Q: How does a nanobody grip a surface where acids and lysines sit among methionines and aromatic rings? The target is a putative uroporphyrin-III c-methyltransferase from Hyphomicrobium.

Target: MATKSVQRQASIGLKRVYDPPSADDGMRVLVDRLWPRGLSKDAAKVDVWMKEAAPSAELRKWFHHEPERWNEFKHRYRQELAANVDAVEYLRELAKSKPLTLLFAAHDTEHNNAVVLLDFLQHGHAPRPQTSPAQAR

Starting nanobody: EVQLVESGGGLVQTGGSLRLSCTASGSISSFLGLGWYRQVPGTQYELVAGIASSGKTYYEDSVKGRFTISRDNAKNTLYLQMNSLKPEDTGMYYCAGFSRDEDGLSWGQGTQVTVSS

Backbone model:
């Protein structure tokens, strides 16, 4: 261990579920609520389908991949993740000693739910504002 | 290679209970995560309940409060207690685990659960 054994930073990556699987992917976790169209389970090589880690159906439909809604989508999805402690902690536990790749179906590789989830797993935790959360609006 | 064998499936009435068991041929404690997956007819299989090596559990929303995952390392057995069963719970249930030393999941053969109305 280079610095701290407790701070092991297992690789967590992103990949479109339609891109070819690789041995370097490690644990392959699908984080969309809907199964990818036209892709069999054998071809997808999905190890874990965690629909509950995906954005709520309400949030997904509101976002509808509209670019002007991206910043608000990130904010609202992070709030959902902060309230979903069980799913987040489970994923972090699985990633501790083996690579984990978050899979998503969206065409936009930079503005999708998996990008937000990756950042939350690596850097985020429940928001801890120094003041009341009701005033942070 | 660790083999996983499920048991405990069967036919049960709505509102009933079943307890699934999954016995490992090797040490179950070597898995980073263990879980129960199900394939409901017409769907892909999905993680229903998971338990990490730390004991941290995860449940799909549709089963929270009804299903309980647990393990007994001394018996090399993973359990799924399923209460208040509904016809929507009908499907093939698989035990699976992800180890530090192997690529992909180790899967069992599955056990059928059928919930009649």
């Amino acid at each position: 261990m280079a610095t701290k054994s407790v701070q092991r930073q297992a690789s967590i990556g992103l990949k479109r579920v339609y891109d070819p699987p690789s041995a370097d992917d490690g644990m392959r976790v699908l984080v969309d609520r809907l199964w990818p169209r036209g892709l069999s389970k054998d071809a997808a090589k999905v190890d874990v389908w965690m629909k509950e880690a995906a954005p709520s159906a309400e949030l997904r439909k509101w976002f509808h991949h509209e670019p002007e809604r991206w910043n608000e989508f990130k904010h609202r999805y992070r709030q959902e993740l902060a309230a979903n402690v069980d799913a987040v902690e489970y994923l972090r536990e699985l990633a501790k000693s083996k690579p984990l790749t978050l899979l998503f179906a969206a065409h936009d590789t930079e503005h999708n739910n998996a990008v937000v989830l990756l950042d939350f797993l690596q850097h985020g935790h429940a928001p801890r504002p120094q003041t009341s959360p009701a005033q942070a609006r | 290679e660790v083999q996983l064998v499920e048991s405990g499936g069967g036919l049960v009435q709505t509102g009933g209970s079943l307890r699934l068991s999954c016995t490992a041929s090797g040490s179950i404690s070597s898995f980073l995560g263990l879980g129960w997956y199900r394939q409901v007819p017409g769907t892909q299989y999905e993680l229903v309940a998971g338990i990490a090596s730390s004991g941290k559990t995860y449940y799909e929303d549709s089963v929270k409060g009804r299903f309980t995952i647990s393990r007994d390392n001394a018996k090399n057995t993973l359990y799924l207690q399923m209460n208040s069963l509904k016809p929507e719970d009908t499907g093939m249930y698989y035990c699976a685990g992800f180890s530090r030393d192997e690529d992909g999941l180790s899967w069992g053969q599955g056990t059928q659960v059928t919930v009649s109305s």

A: It has to cover nonpolar surface without burying unpaired charges. Every structure and outcome here is predicted, with no binding measurements involved. Numbering is sequential along each chain, not by an antibody scheme.

Q: Each step edits the best design so far, initially the starting nanobody. Is Y58A+R100A likely to harm binding?

A: Binder Tyr58 in CDR2 lies against target Met50, Glu52, Ala87 and Tyr90, and Arg100 in CDR3 hydrogen-bonds to target Ser97. Yes, the predicted harm is large. No reliable pose emerges. Perhaps this interface cannot spare both side chains at once.

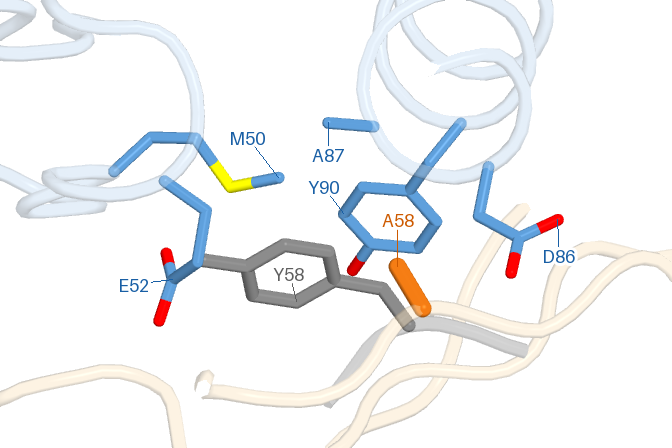
Y58A, old side chain gray and new orange, with target Met50, Glu52 and Tyr90 in blue. Only one of the repeated predictions is pictured each time, with dashes for its possible hydrogen bonds; the description keeps to bonds found in a majority of the models.

Q: How does the binder compare after A52T+K56V+R100A?

A: In CDR2, Ala52 touches target Tyr90 and Glu93, while Lys56 meets target Glu89 and salt-bridges Asp86. Binder Arg100 bonds to target Ser97. Predicted binding is better, and all three edits carry forward. Thr52 keeps alanine's partners, Val56 rests on target Glu89 and Glu93, and Ala100 grazes target Lys98. Short branched side chains may suit this helix enough to offset the lost polar bonds.

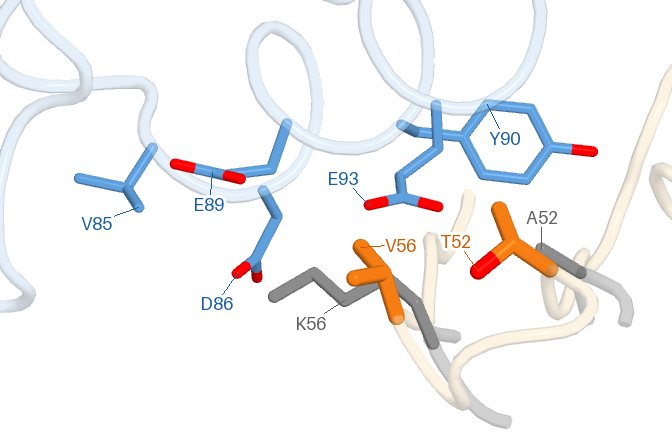
K56V and A52T with target Asp86, Glu89, Tyr90 and Glu93.

Q: What would you expect from S54I+Y58F?

A: Binder Ser54 hydrogen-bonds to target Glu93, and Tyr58 covers the target's Met50 and Tyr90 patch. I expect weaker binding. Phe58 keeps the ring's contacts, but Ile54 only presses against Glu93, which binder Val56 stops touching. The lost hydrogen bond is a plausible cause.

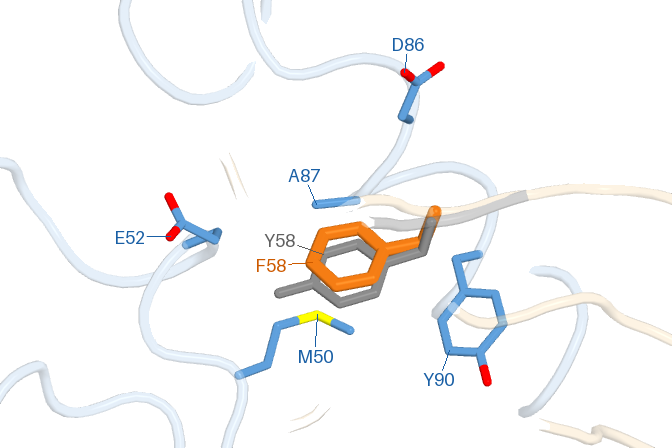
Y58F with target Met50, Glu52 and Tyr90.

Q: True or false: I51N+Y58E leaves binding about equal?

A: Binder Ile51 skims target Tyr90, which binder Tyr58 also contacts. False; predicted binding is far worse, with no dependable pose. Glutamate may be repelled by target Glu52 and Asp86, and asparagine may unsettle the nanobody's own packing.

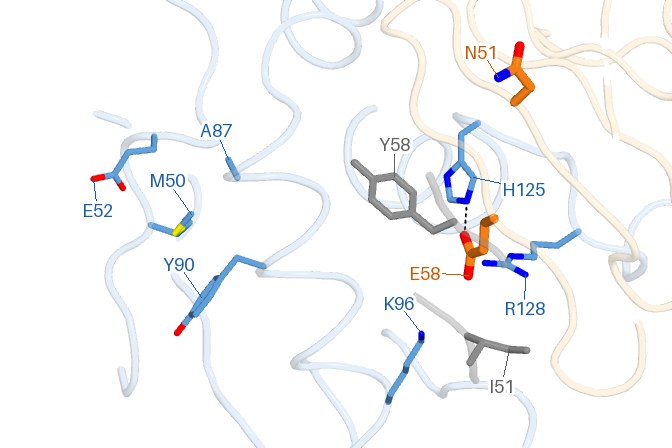
Y58E and I51N with target Met50, Glu52 and Tyr90.

Q: Is L32E+G33K worth pursuing?

A: In CDR1, Leu32 lies against target Ser97 and Lys98, and Gly33 just reaches target Leu94. No, modelled binding is far worse. The binder finds no clear placement, possibly because two charges are costly to bury on this partly nonpolar patch.

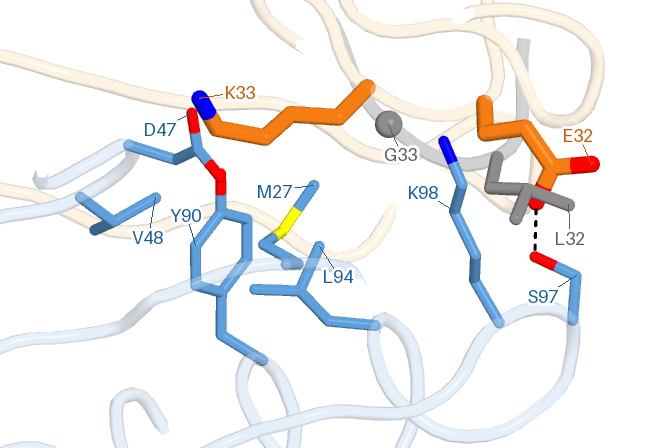
G33K and L32E with target Leu94, Ser97 and Lys98.

Q: I need to at least match the best design so far. Does Y58W+D101N+L105F clear that bar?

A: Binder Tyr58 covers its patch. In CDR3, Asp101 has no steady partner and Leu105 touches target Asp47. No, it is predicted to fall short. Trp58 adds target Asp86, Phe105 adds target Met27, and Asn101 brushes target Lys98. These added contacts do not explain the loss.

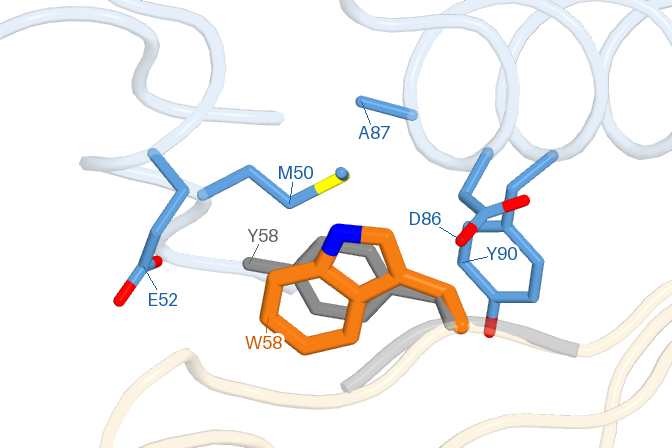
Y58W with target Met50, Asp86 and Tyr90.

Q: Is L32I+G33H likely to be harmful?

A: Binder Leu32 touches target Ser97 and Lys98, while Gly33 hardly meets target Leu94. No, a large benefit is predicted, and both edits stay. Ile32 adds target Met27. His33 sits against target Met27, Val48 and Tyr90 and hydrogen-bonds to that tyrosine, as does binder Ile51's backbone. Histidine probably fills space that glycine leaves empty, outweighing contacts lost at target Glu93 and Lys98, though neither edit is tested alone.

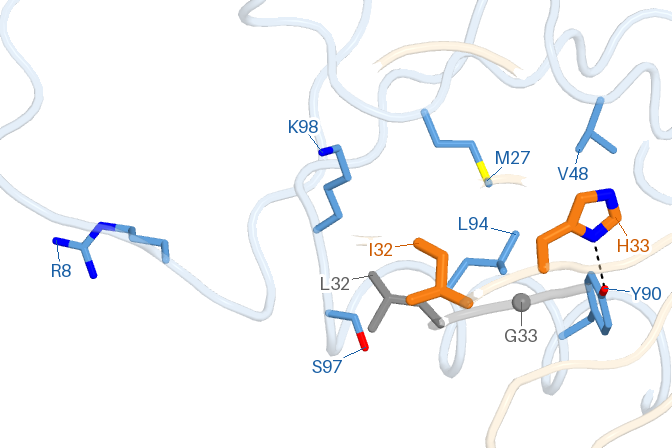
L32I and G33H with target Met27, Val48, Tyr90 and Lys98.

Q: How does F98Y+S99D compare with that design?

A: Binder Phe98 contacts target Met27, Asp47 and Lys98, and binder Ser99 skims that lysine. Predicted binding is comparable, so neither edit is kept. Both new residues retain the old partners, suggesting that the added hydroxyl and charge find little to do.

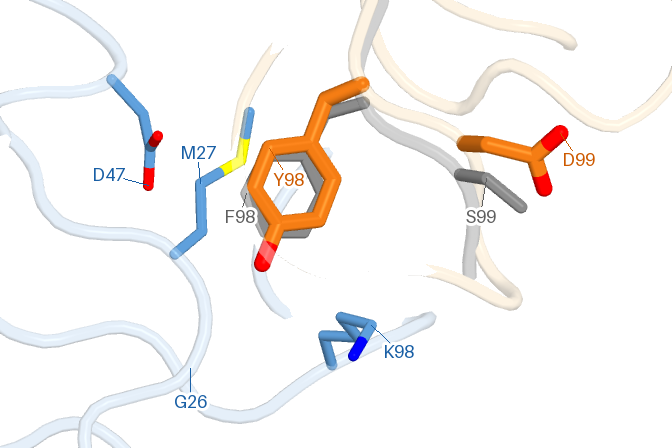
F98Y and S99D with target Met27, Asp47 and Lys98.

Q: What should V56I+Y58T do to binding, if anything?

A: Binder Val56 touches target Glu89, Tyr90 and Glu93, beside binder Tyr58's patch. Probably nothing, by prediction, so the design stands. Ile56 keeps valine's partners, while Thr58 touches only target Met50 and Tyr90. The ring at 58 seems dispensable in this setting.

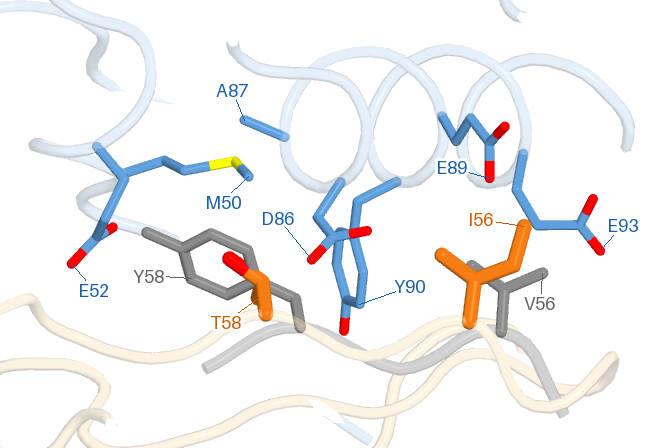
V56I and Y58T with target Met50, Glu89, Tyr90 and Glu93.

Q: Claim: T52I+Y58D+L105M binds about as well as the best design so far. True or false?

A: Binder Thr52 and Tyr58 share target Tyr90, and Leu105 meets target Asp47. False; computed binding is worse. Ile52 adds target Glu93 and Leu94, and Met105 keeps Asp47, but Asp58 lies near target Asp86. That repulsion may contribute, as may hydrogen bonds lost by binder Ser54 and Glu102.

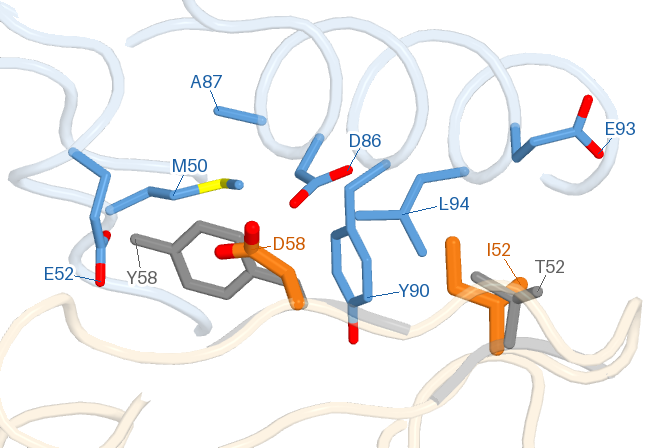
Y58D and T52I with target Asp86, Tyr90, Glu93 and Leu94.

Q: Does H33Y+S99D merit pursuit?

A: Binder His33 nestles against target Met27 and Val48 and bonds to Tyr90, while Ser99 grazes target Lys98. No, predicted binding is far worse, without a trustworthy pose. Since S99D is tolerated alongside F98Y, the likelier culprit is tyrosine, perhaps too long for histidine's niche.

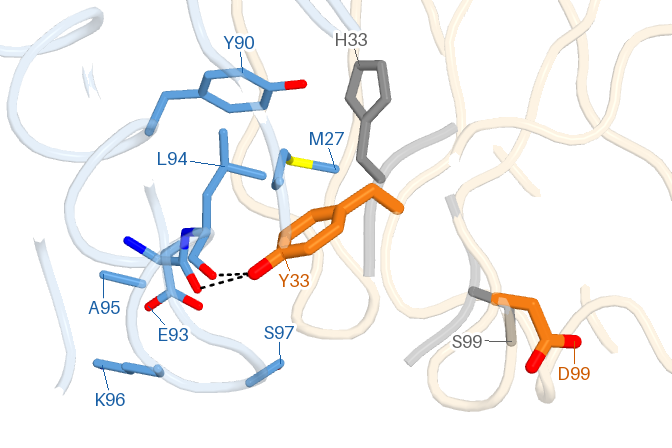
H33Y and S99D with target Met27, Tyr90 and Leu94.

Q: Is Y58A+F98M at least as good as the best design so far?

A: Binder Tyr58 contacts target Met50, Glu52, Ala87 and Tyr90, and Phe98 contacts target Met27, Asp47 and Lys98. Yes, it is predicted to surpass it, and both edits carry forward. Ala58 touches only Tyr90, Met98 keeps phenylalanine's partners, and binder Glu60 no longer sits near target Glu52. Less repulsion or methionine's flexibility may help. Y58A also appears in the first step's large loss, so its surroundings seem to matter.

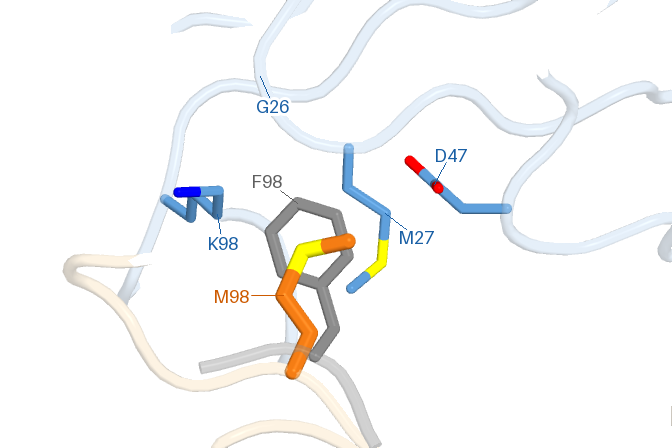
F98M with target Met27, Asp47 and Lys98.

Q: Would G50R+S54A harm binding?

A: Binder Gly50 lightly touches target Tyr90, and Ser54 bonds to target Glu93. Yes, severely, the predictions say. Arg50 gains a salt bridge to target Glu52, but the serine's bond disappears, as does binder Ile51's backbone bond to Tyr90. Arginine's bulk may disturb the fit around that ring.

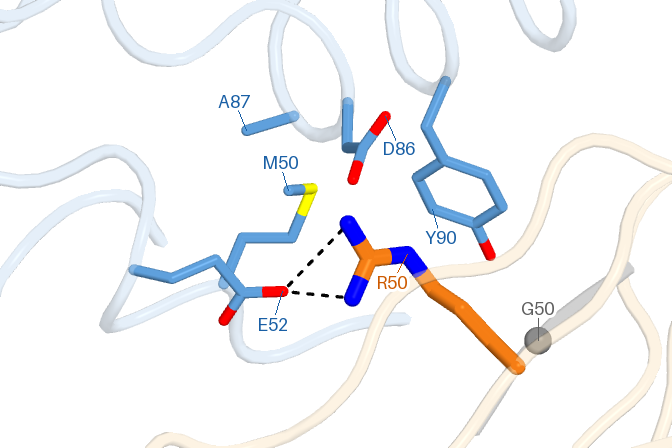
G50R with target Met50, Glu52 and Tyr90.

Q: Where does L34R+T52N+Y59I leave the binder?

A: Binder Thr52 rests on target Tyr90 and Glu93, Leu34 skims target Tyr90, and Tyr59 skims target Glu52. Modelled binding is far worse. Binder Asn52 and Val56 lose Glu93, while Arg34 and Ile59 remain marginal contacts. Position 34 usually faces the nanobody's core, so a charge there may also strain the fold.

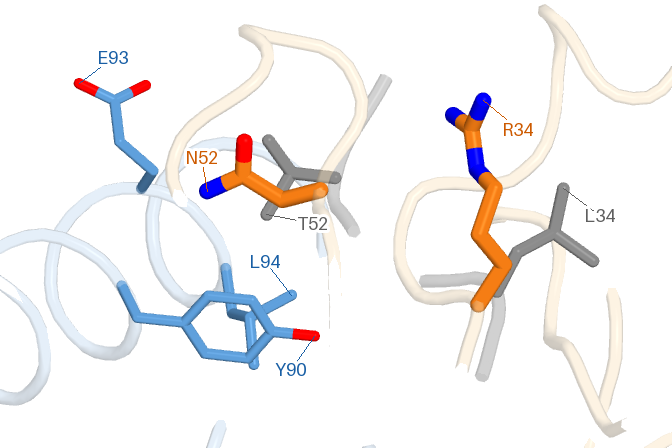
T52N and L34R with target Tyr90, Glu93 and Leu94.

Q: What effect do you expect from I51Q+T52S+L105Y?

A: Binder Ile51's backbone and Thr52 engage target Tyr90, and Leu105 touches target Asp47. I expect much weaker binding. Gln51 keeps the backbone bond and Tyr105 bonds to Asp47's backbone, but Ser52 loses Tyr90. Threonine's methyl or isoleucine's internal packing may matter, though the mixed contacts leave the cause open.

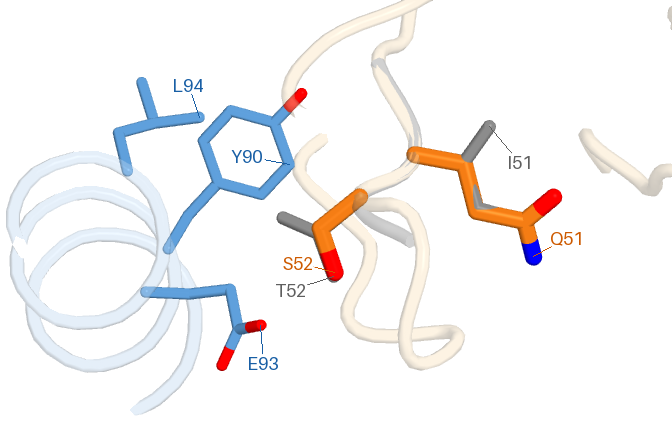
T52S and I51Q with target Tyr90 and Glu93.

Q: True or false: Y59L+G104V makes little difference?

A: Binder Tyr59 and Gly104 only brush target Glu52 and Asp47, respectively. False; predicted binding is far worse. The binder shifts, and neither new residue holds a steady contact. Glycine may permit a CDR3 shape that valine resists.

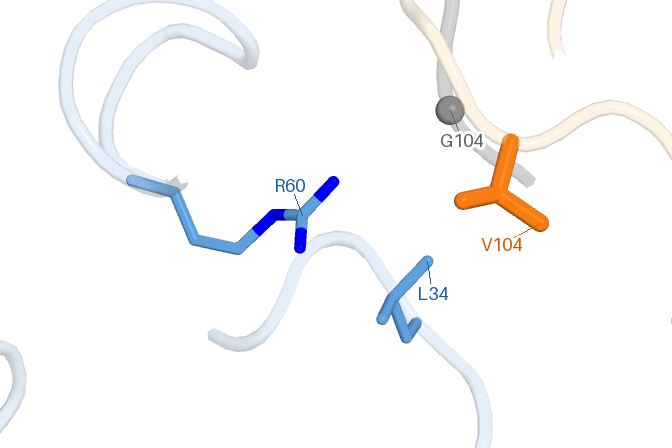
G104V, with the old binder laid onto the new pose, and target Leu34 and Arg60.

Q: Is T57V+E102R worth taking further?

A: Binder Thr57 grazes target Asp86 and Tyr90, and Glu102 makes a backbone hydrogen bond to target Lys98. Not for binding, which is predicted to stay about level. Val57 and Arg102 preserve those contacts, which probably depend little on the side chains.

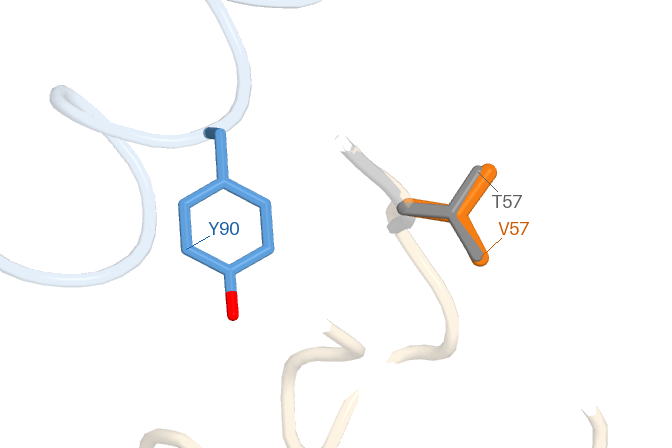
T57V with target Tyr90.

Q: Which design is best overall?

A: It carries L32I+G33H+A52T+K56V+Y58A+F98M+R100A and is predicted to bind far better than the start, with a confidently modelled interface.

Its sequence: EVQLVESGGGLVQTGGSLRLSCTASGSISSFIHLGWYRQVPGTQYELVAGITSSGVTAYEDSVKGRFTISRDNAKNTLYLQMNSLKPEDTGMYYCAGMSADEDGLSWGQGTQVTVSS

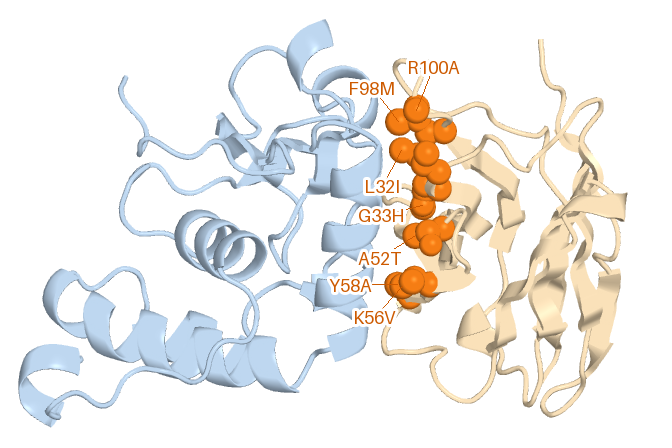
The final complex, target pale blue and binder pale orange, with side chains that differ from the start as orange spheres.

Q: What does this target want from a binder?

A: The predictions favor surrounding target Tyr90 with histidine at binder position 33, the backbone of 51, and compact side chains: threonine at 52, valine or isoleucine at 56 and, in this setting, alanine at 58. They favor nonpolar residues at binder 32 and 98 against target Met27 and Lys98, and serine at 54 for target Glu93. Binder Tyr37 and Leu105 hold target Asp47, framework Glu46 and Glu60 pair with target Lys51, and the CDR3 backbone bonds to Lys98.

Although the edits come in groups, the predictions argue against acids at binder 58, lysine or tyrosine at 33, polar replacements for Leu34 or Ile51, and bulk in place of Gly50 or Gly104.